The target was the acyl carrier protein from a candidate division KSB1 bacterium.

Target sequence: MNKKESASMTNDIITEVKEVIGSSVKTGIAPENMPDDLRLAGDSLDSMAVTSLVLGLEEHFGFTFDDEDLSAEAFETVATLSQLVEKKLNGVHA

Starting binder sequence: PSKKEVLKIIKKELKDRLRKLADDLGVSPDEALKEVDEAFDAFEKSDLNPEELAAEIFIAELKINKKVIKKAIRKAAAEAAKNN

The predicted pose of the binder on its target:
């Protein structure tokens, strides 16, 4: 169904973000087992690990984060980071 | 310890990490160190509580690390293009 494909595209972004996390940093959690509310900045990952993640996302998705994108709120969890990625992808299309 | 003293310690540690990163990547740390100074001047003047401040310092390091690494990547890409 087309509605499932739209929801699946949003879930695909979260799934892809988890895959990039798994390939960019050592979390000890397989991507398929990462909860959406997994905390990132200042808890599970140091600043260099998060830097690697940011660069991995830029390469994987084909956009560049602006300084305004890089905020404590955006990098709190997998879910908030995925929302930022979705925003960047939609903005790039315009 | 005072906010100013804590920030001075954190700033020094961050600068040391950035010098090592830049050295490891073969690029000058000078722009990154200047950005650290600017960010910490703003942190010192801010109303942020300690948790907010720690978060903003973490994000500042992230932004600056990214710029150092991107600079190194551009340098390596430019050298590869020149040789080809």
């Amino acid at each position: 169904m087309n509605k499932k494909e739209s929801a699946s595209m949003t879930n695909d972004i979260i799934t892809e973000v988890k895959e990039v996390i798994g390939s960019s940093v050592k979390t000890g959690i397989a991507p398929e087992n990462m909860p959406d509310d997994l905390r990132l900045a200042g808890d599970s990952l140091d600043s260099m690990a998060v830097t690697s993640l940011v660069l991995g996302l830029e390469e994987h998705f084909g956009f560049t984060f602006d300084d305004e994108d890089l905020s404590a709120e955006a990098f709190e969890t997998v879910a908030t980071l995925s929302q930022l990625v979705e925003k960047k992808l939609n903005g790039v299309h315009a | 310890p005072s906010k100013k003293e804590v920030l001075k310690i954190i700033k020094k540690e961050l600068k040391d990490r950035l010098r090592k990163l830049a050295d490891d990547l073969g690029v000058s740390p000078d722009e990154a160190l200047k950005e650290v100074d600017e960010a910490f001047d703003a942190f010192e003047k801010s109303d942020l509580n300690p948790e907010e401040l720690a978060a903003e310092i973490f994000i500042a390091e992230l932004k600056i690390n990214k710029k150092v690494i991107k600079k190194a990547i551009r340098k390596a890409a430019a050298e590869a293009a020149k040789n080809n």

Every structure and outcome here came from computational prediction, and none was measured at the bench.

The first candidate, E56Y+K63E, was predicted to impair binding severely. On the binder's third helix, E56 had only grazed target A72, while K63 lay against target L70 and hydrogen-bonded to its backbone. The variant could not be placed reliably on the target. Glutamate cannot donate that bond, which suggested a cause, but the bulky tyrosine could also have contributed. The starting design remained the incumbent.

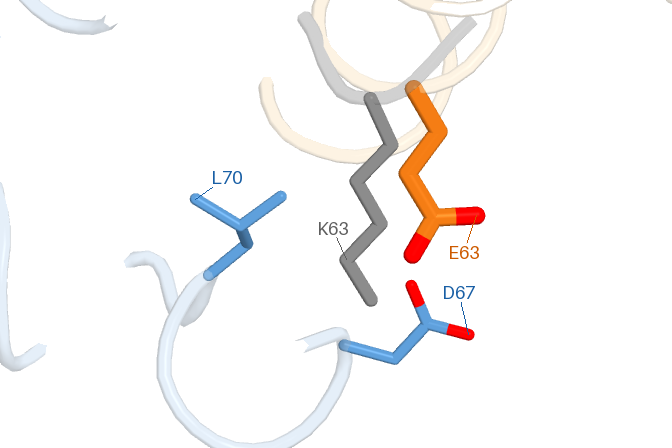
K63E is shown near target D67 and L70, with the old side chain in gray, the new one in orange and target residues in blue. Here and below, any dashes link polar atoms that lie close in one sampled model; a bond that most other predictions lack is treated as absent in the text.

F58V+L62Q scored far below the incumbent. Both positions sat on the third helix, where F58 had covered target A41, D46, S47 and V50, and L62 had rested on V50, T51 and V54. No dependable complex emerged. Shrinking one hydrophobic side chain and making the other polar probably weakened the cover over target V50, though their shares could not be separated.

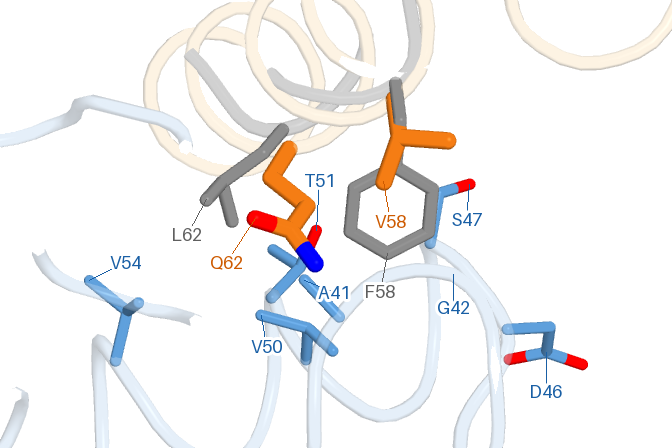
F58V+L62Q is laid onto the earlier design's pose, beside target A41, G42, D46, S47, V50, T51 and V54.

The single substitution E61L was expected to reduce affinity. Binder E61, on the same helix, had leaned on target S47 and formed a hydrogen bond with it. With leucine, the binder's placement became uncertain. A purely hydrocarbon side chain offers nothing to a serine hydroxyl, so the missing polar partner was a reasonable explanation.

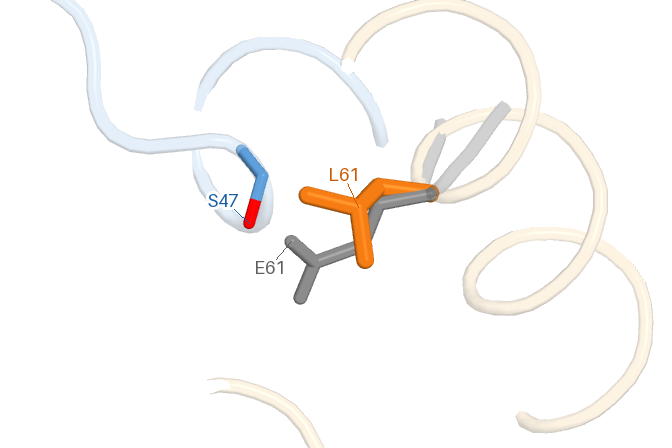
E61L is shown with target S47.

L62A+K66Q made a much poorer predicted binder. Besides trimming the leucine that met target V50, T51 and V54, it removed a versatile lysine one turn along the helix. Binder K66 had packed against target V54 and L55, formed a salt bridge with E58 and hydrogen-bonded to the backbone of F65. No convincing arrangement was found, perhaps because both substitutions withdrew nonpolar surface from around target V54.

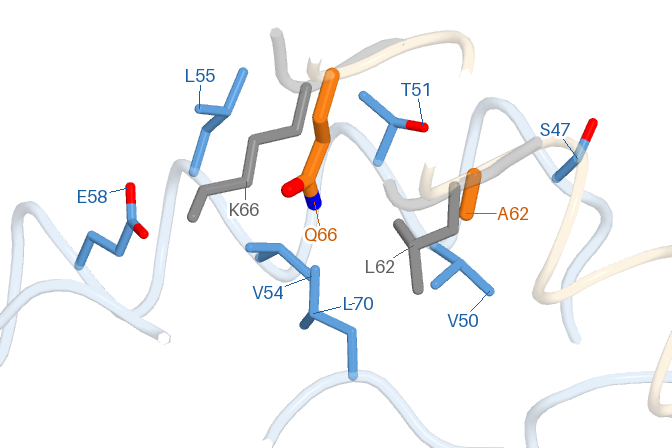
L62A+K66Q appears with target S47, V50, T51, V54, L55, E58 and L70.

E56D left predicted binding essentially unchanged, and the incumbent stayed. The glutamate's faint touch on target A72 gave way to an aspartate with no consistent partner, and binder F58 lost its contact with target D46. Position 56 apparently lay at the margin of the interface, where a shorter acid mattered little.

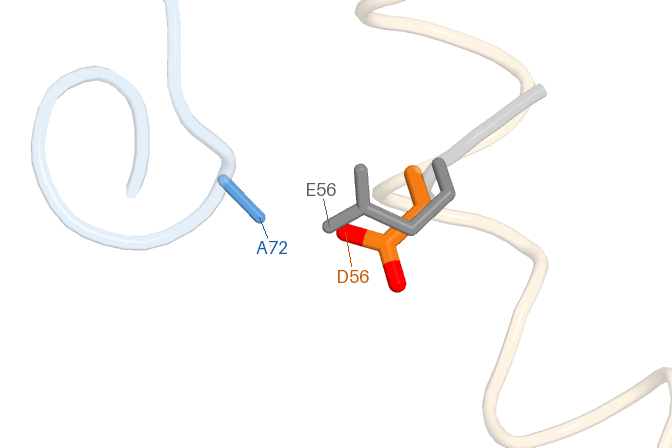
E56D is shown beside target A72.

K63N was computed to be strongly unfavorable. The binder's lysine had used its long stem to pack on target L70 and had also hydrogen-bonded to that residue's backbone. Asparagine left the complex without a trustworthy geometry. It can donate hydrogen bonds too, so the likelier deficits were reach and positive charge, near a loop beside the target's acidic D67.

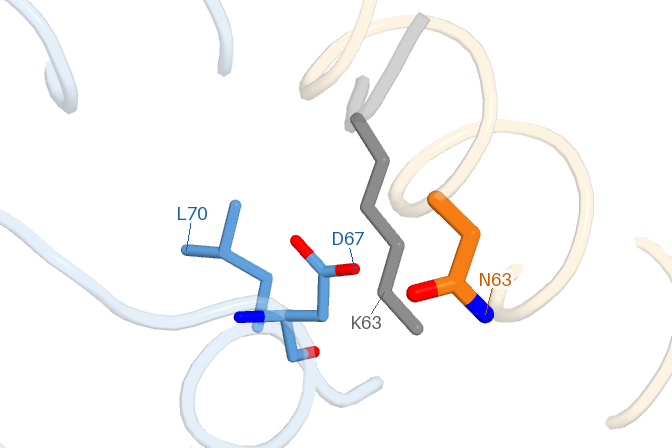
K63N is drawn with target D67 and L70.

L62M was predicted to improve binding greatly, and it became the incumbent. Methionine kept the leucine's contacts with target V50, T51 and V54, extended to L70 and gained backbone hydrogen bonds with S47 and T51. Binder F58 also picked up target G42.

Methionine is hydrophobic like leucine, but longer, unbranched and more flexible. It plausibly fitted better between the target's helix and the L70 loop. The new hydrogen bonds involved backbone, which suggested a closer seating of the binder's helix as well.

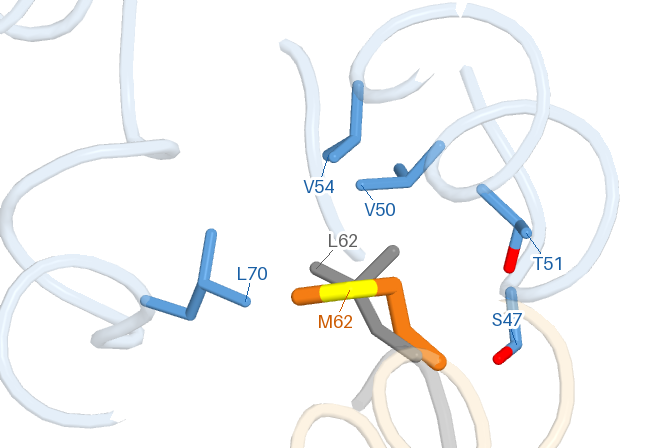
L62M is shown among target S47, V50, T51, V54 and L70.

On this new background, E61D+K63Y scored far below the incumbent. Binder E61 had been resting on target S47, while K63 now packed against D67 and L70 and hydrogen-bonded to the D67 backbone. The variant had no reliable docking arrangement. Aspartate shortened one side chain and tyrosine replaced a flexible cation with a rigid ring, and either could have disturbed the fit.

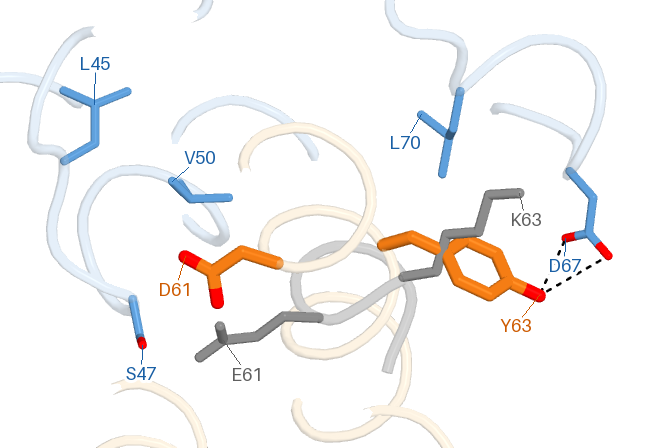
E61D+K63Y appears with target L45, S47, V50, D67 and L70.

A steep fall in affinity was expected for M62Q+K66L. Binder M62 had lain on target V50, T51, V54 and L70, and K66 had combined packing on V54 and L55 with polar links to E58 and F65. The prediction gave no firm placement. Glutamine resembles methionine in length but brings a polar amide to a largely nonpolar patch. That was a possible cause, although this pair could not reveal what leucine did at 66.

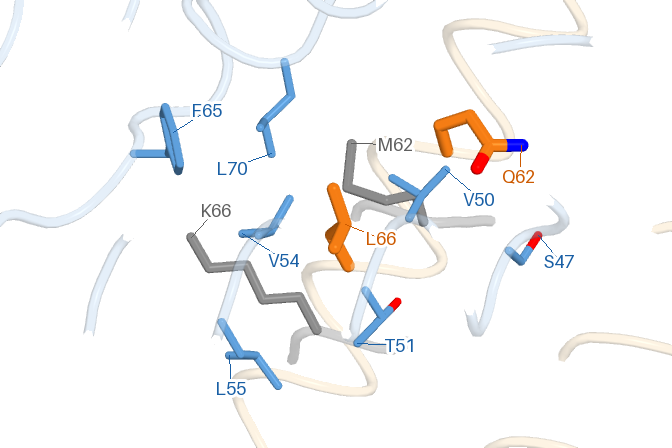
M62Q+K66L is shown with target S47, V50, T51, V54, L55, F65 and L70.

E61R+K63T was also a far poorer predicted binder. It reversed the charge of the binder residue beside target S47 and put a short, branched side chain where lysine had reached D67 and L70. How the chains would meet was left unresolved. The result agreed with a need for lysine at 63, but the arginine might have been costly too.

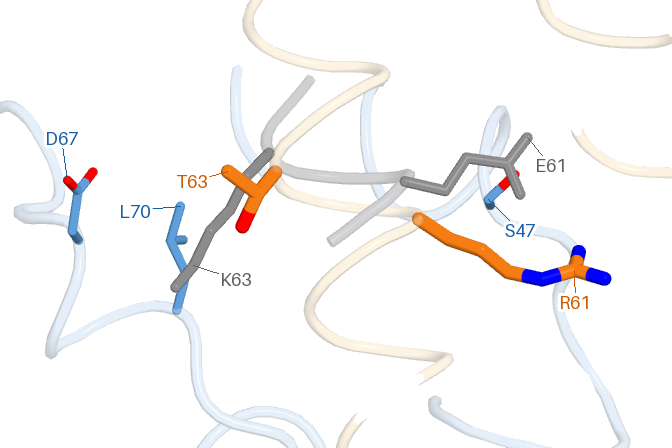
E61R+K63T is drawn near target S47, D67 and L70.

K70H was computed to be unfavorable. Farther along the third helix, binder K70 had packed on target L55 and formed a salt bridge with target E58. Histidine preserved the packing but lost the bridge, and binder K66 lost its hydrogen bond to the backbone of target F65. Being shorter and mostly neutral, histidine was presumably a weaker partner for the glutamate.

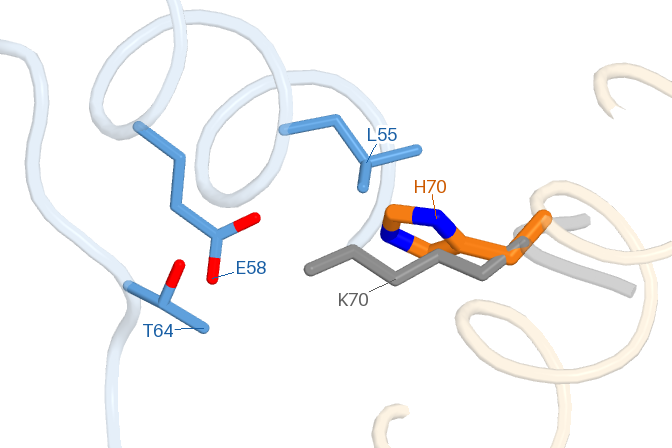
K70H is shown beside target L55, E58 and T64.

M62N+N65T was predicted to impair binding substantially. It replaced the binder's methionine with a short polar residue and altered N65, which had been lying against target M48 and T51. No credible bound structure resulted. Once more a polar side chain at 62 accompanied a large predicted loss, consistent with a hydrophobic requirement, though the threonine's part was unknown.

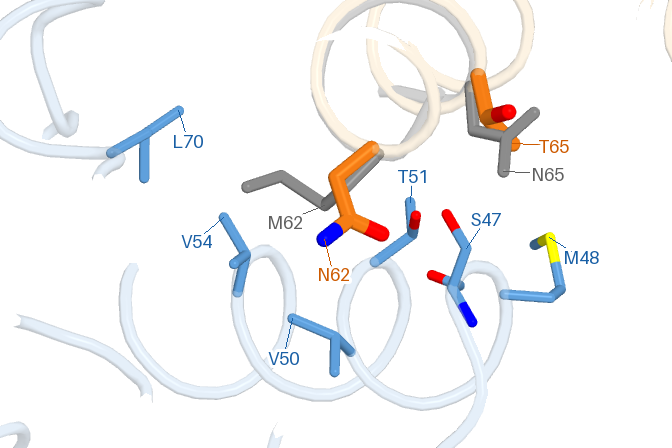
M62N+N65T is laid onto the earlier design's pose, with target S47, M48, V50, T51, V54 and L70.

F58Y+K63L scored well below the incumbent, another large drop. Binder F58 had spread over target A41, G42, D46, S47 and V50, and K63 had engaged D67 and L70. The variant's position on the target was doubtful. Leucine could not supply the lysine's hydrogen bond or charge, and tyrosine added a hydroxyl that might not have fitted. Neither substitution could be blamed alone.

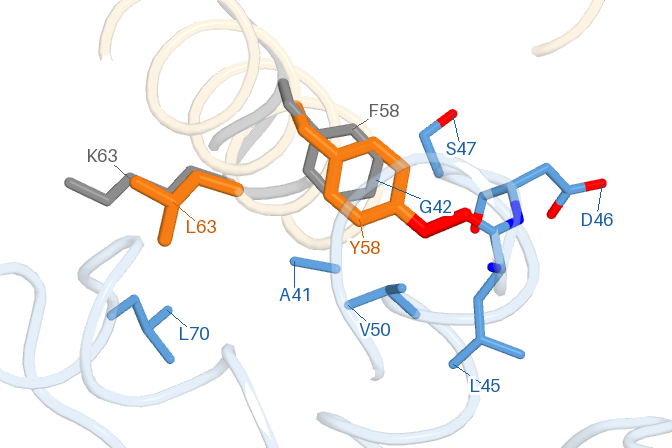
F58Y+K63L appears with target A41, G42, L45, D46, S47, V50 and L70.

N65A was expected to reduce affinity. Alanine still touched target M48 and T51, as the asparagine had, and binder F58 even gained a backbone hydrogen bond with target S47. The contacts therefore did not explain the decline, although a methyl group may simply have covered less of the same surface.

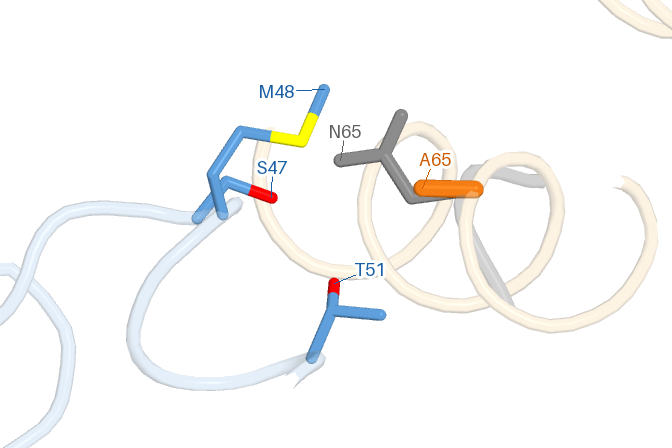
N65A is shown with target S47, M48 and T51.

N65Y+K66L was expected to enhance affinity, and it took over as the incumbent. The binder's tyrosine retained target M48 and T51 and added S47. Leucine gave up the lysine's salt bridge to target E58 and its hydrogen bond to F65, but kept V54 and L55 and added T51. Nearby, binder E61 traded packing on target S47 for a hydrogen bond, and K63 gained a salt bridge with D67. Binder M62 lost its V54 contact and its backbone bond with S47.

Broader nonpolar coverage of the target's helix may have outweighed the lost polar links, though neither substitution was tested alone. Since K66L was tolerated here, glutamine became the likelier culprit in M62Q+K66L.

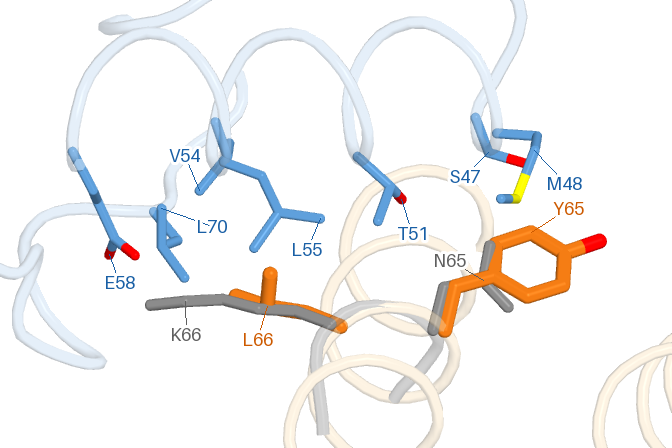
N65Y+K66L is shown against target S47, M48, T51, V54, L55, E58 and L70.

F58L+Y65T was a poorer predicted binder than this incumbent. Leucine held target A41, D46, S47 and V50 but missed G42 and L45, which the phenylalanine had been reaching. Threonine kept only T51, letting go of S47 and M48. Binder M62 also lost its backbone bond with T51. Small gains by binder E61, M62 and K63 apparently could not repay the surface lost with the two aromatic rings.

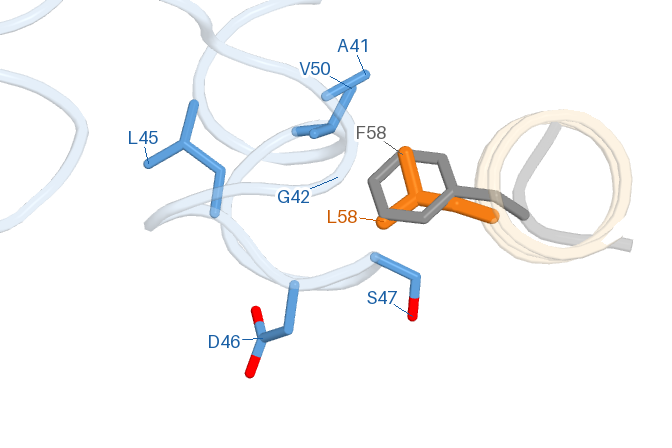
F58L is drawn with target A41, G42, L45, D46, S47 and V50.

K70A was computed to be highly unfavorable. Alanine made no lasting contact, so both the packing on target L55 and the salt bridge with target E58 disappeared. Binder E61 regained packing on target S47, while M62 lost its backbone bond with T51. Histidine had kept L55 and cost less, albeit in an earlier incumbent, which suggested that the lysine's stem and charge both contributed.

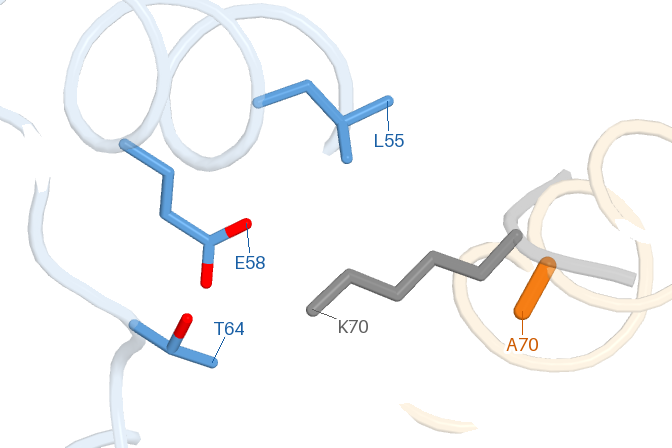
K70A is shown near target L55, E58 and T64.

K12N+E44L scored about level with the incumbent and was not adopted. These positions lay on the binder's first and second helices, and neither had a persistent target contact before or after substitution. Their absence from the interface probably explained why such different chemistry made so little difference.

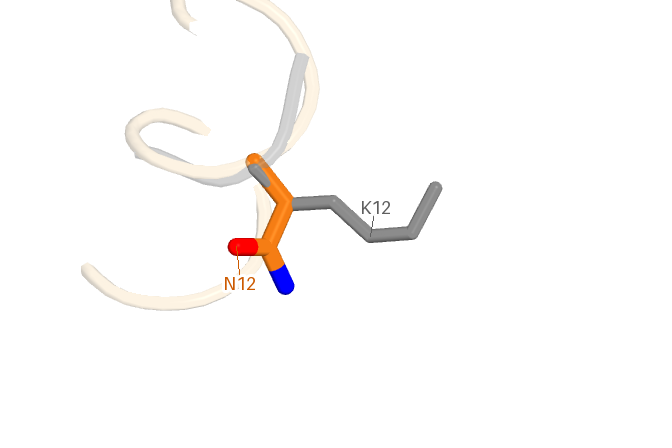
K12N is shown, with no target residue close enough to be drawn.

The best design overall carried L62M+N65Y+K66L. It was a far better predicted binder than the starting design, and its interface was modelled with confidence.

Final binder sequence: PSKKEVLKIIKKELKDRLRKLADDLGVSPDEALKEVDEAFDAFEKSDLNPEELAAEIFIAEMKIYLKVIKKAIRKAAAEAAKNN

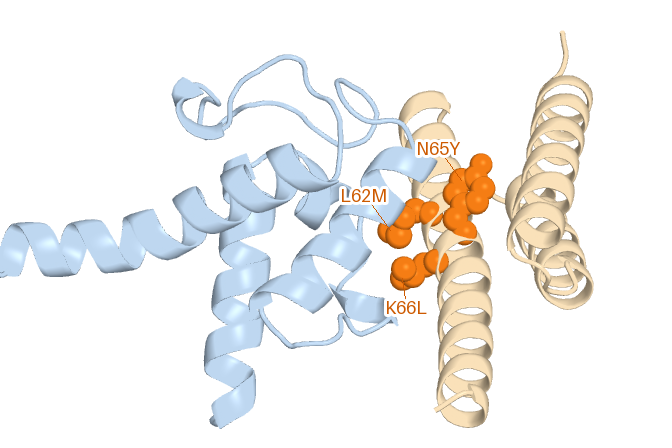
The whole final complex is shown with the target in pale blue, the binder in pale orange and the side chains that differ from the start as orange spheres.

Against this target, the predictions favored a single binder helix presenting a hydrophobic strip with charged residues alongside. At binder position 62 they preferred a long, flexible, nonpolar methionine, over target V50, T51 and L70. Phenylalanine at 58 covered the target's A41 to V50 region, while tyrosine at 65 and leucine at 66, favored as a pair, covered the helix from S47 to L55. Binder I59 packed on target L70, S71 and A72, and I69 on L55, although neither was varied.

Around that strip, the predictions favored glutamate at binder position 61 for target S47, lysine at 63 for target D67 and L70, and lysine at 70 for target L55 and E58. They argued against replacing either lysine, putting leucine at 61 or shrinking 65 to alanine. Smaller side chains at 58 and small or polar ones at 62 also looked worth avoiding, though that evidence came only from paired substitutions.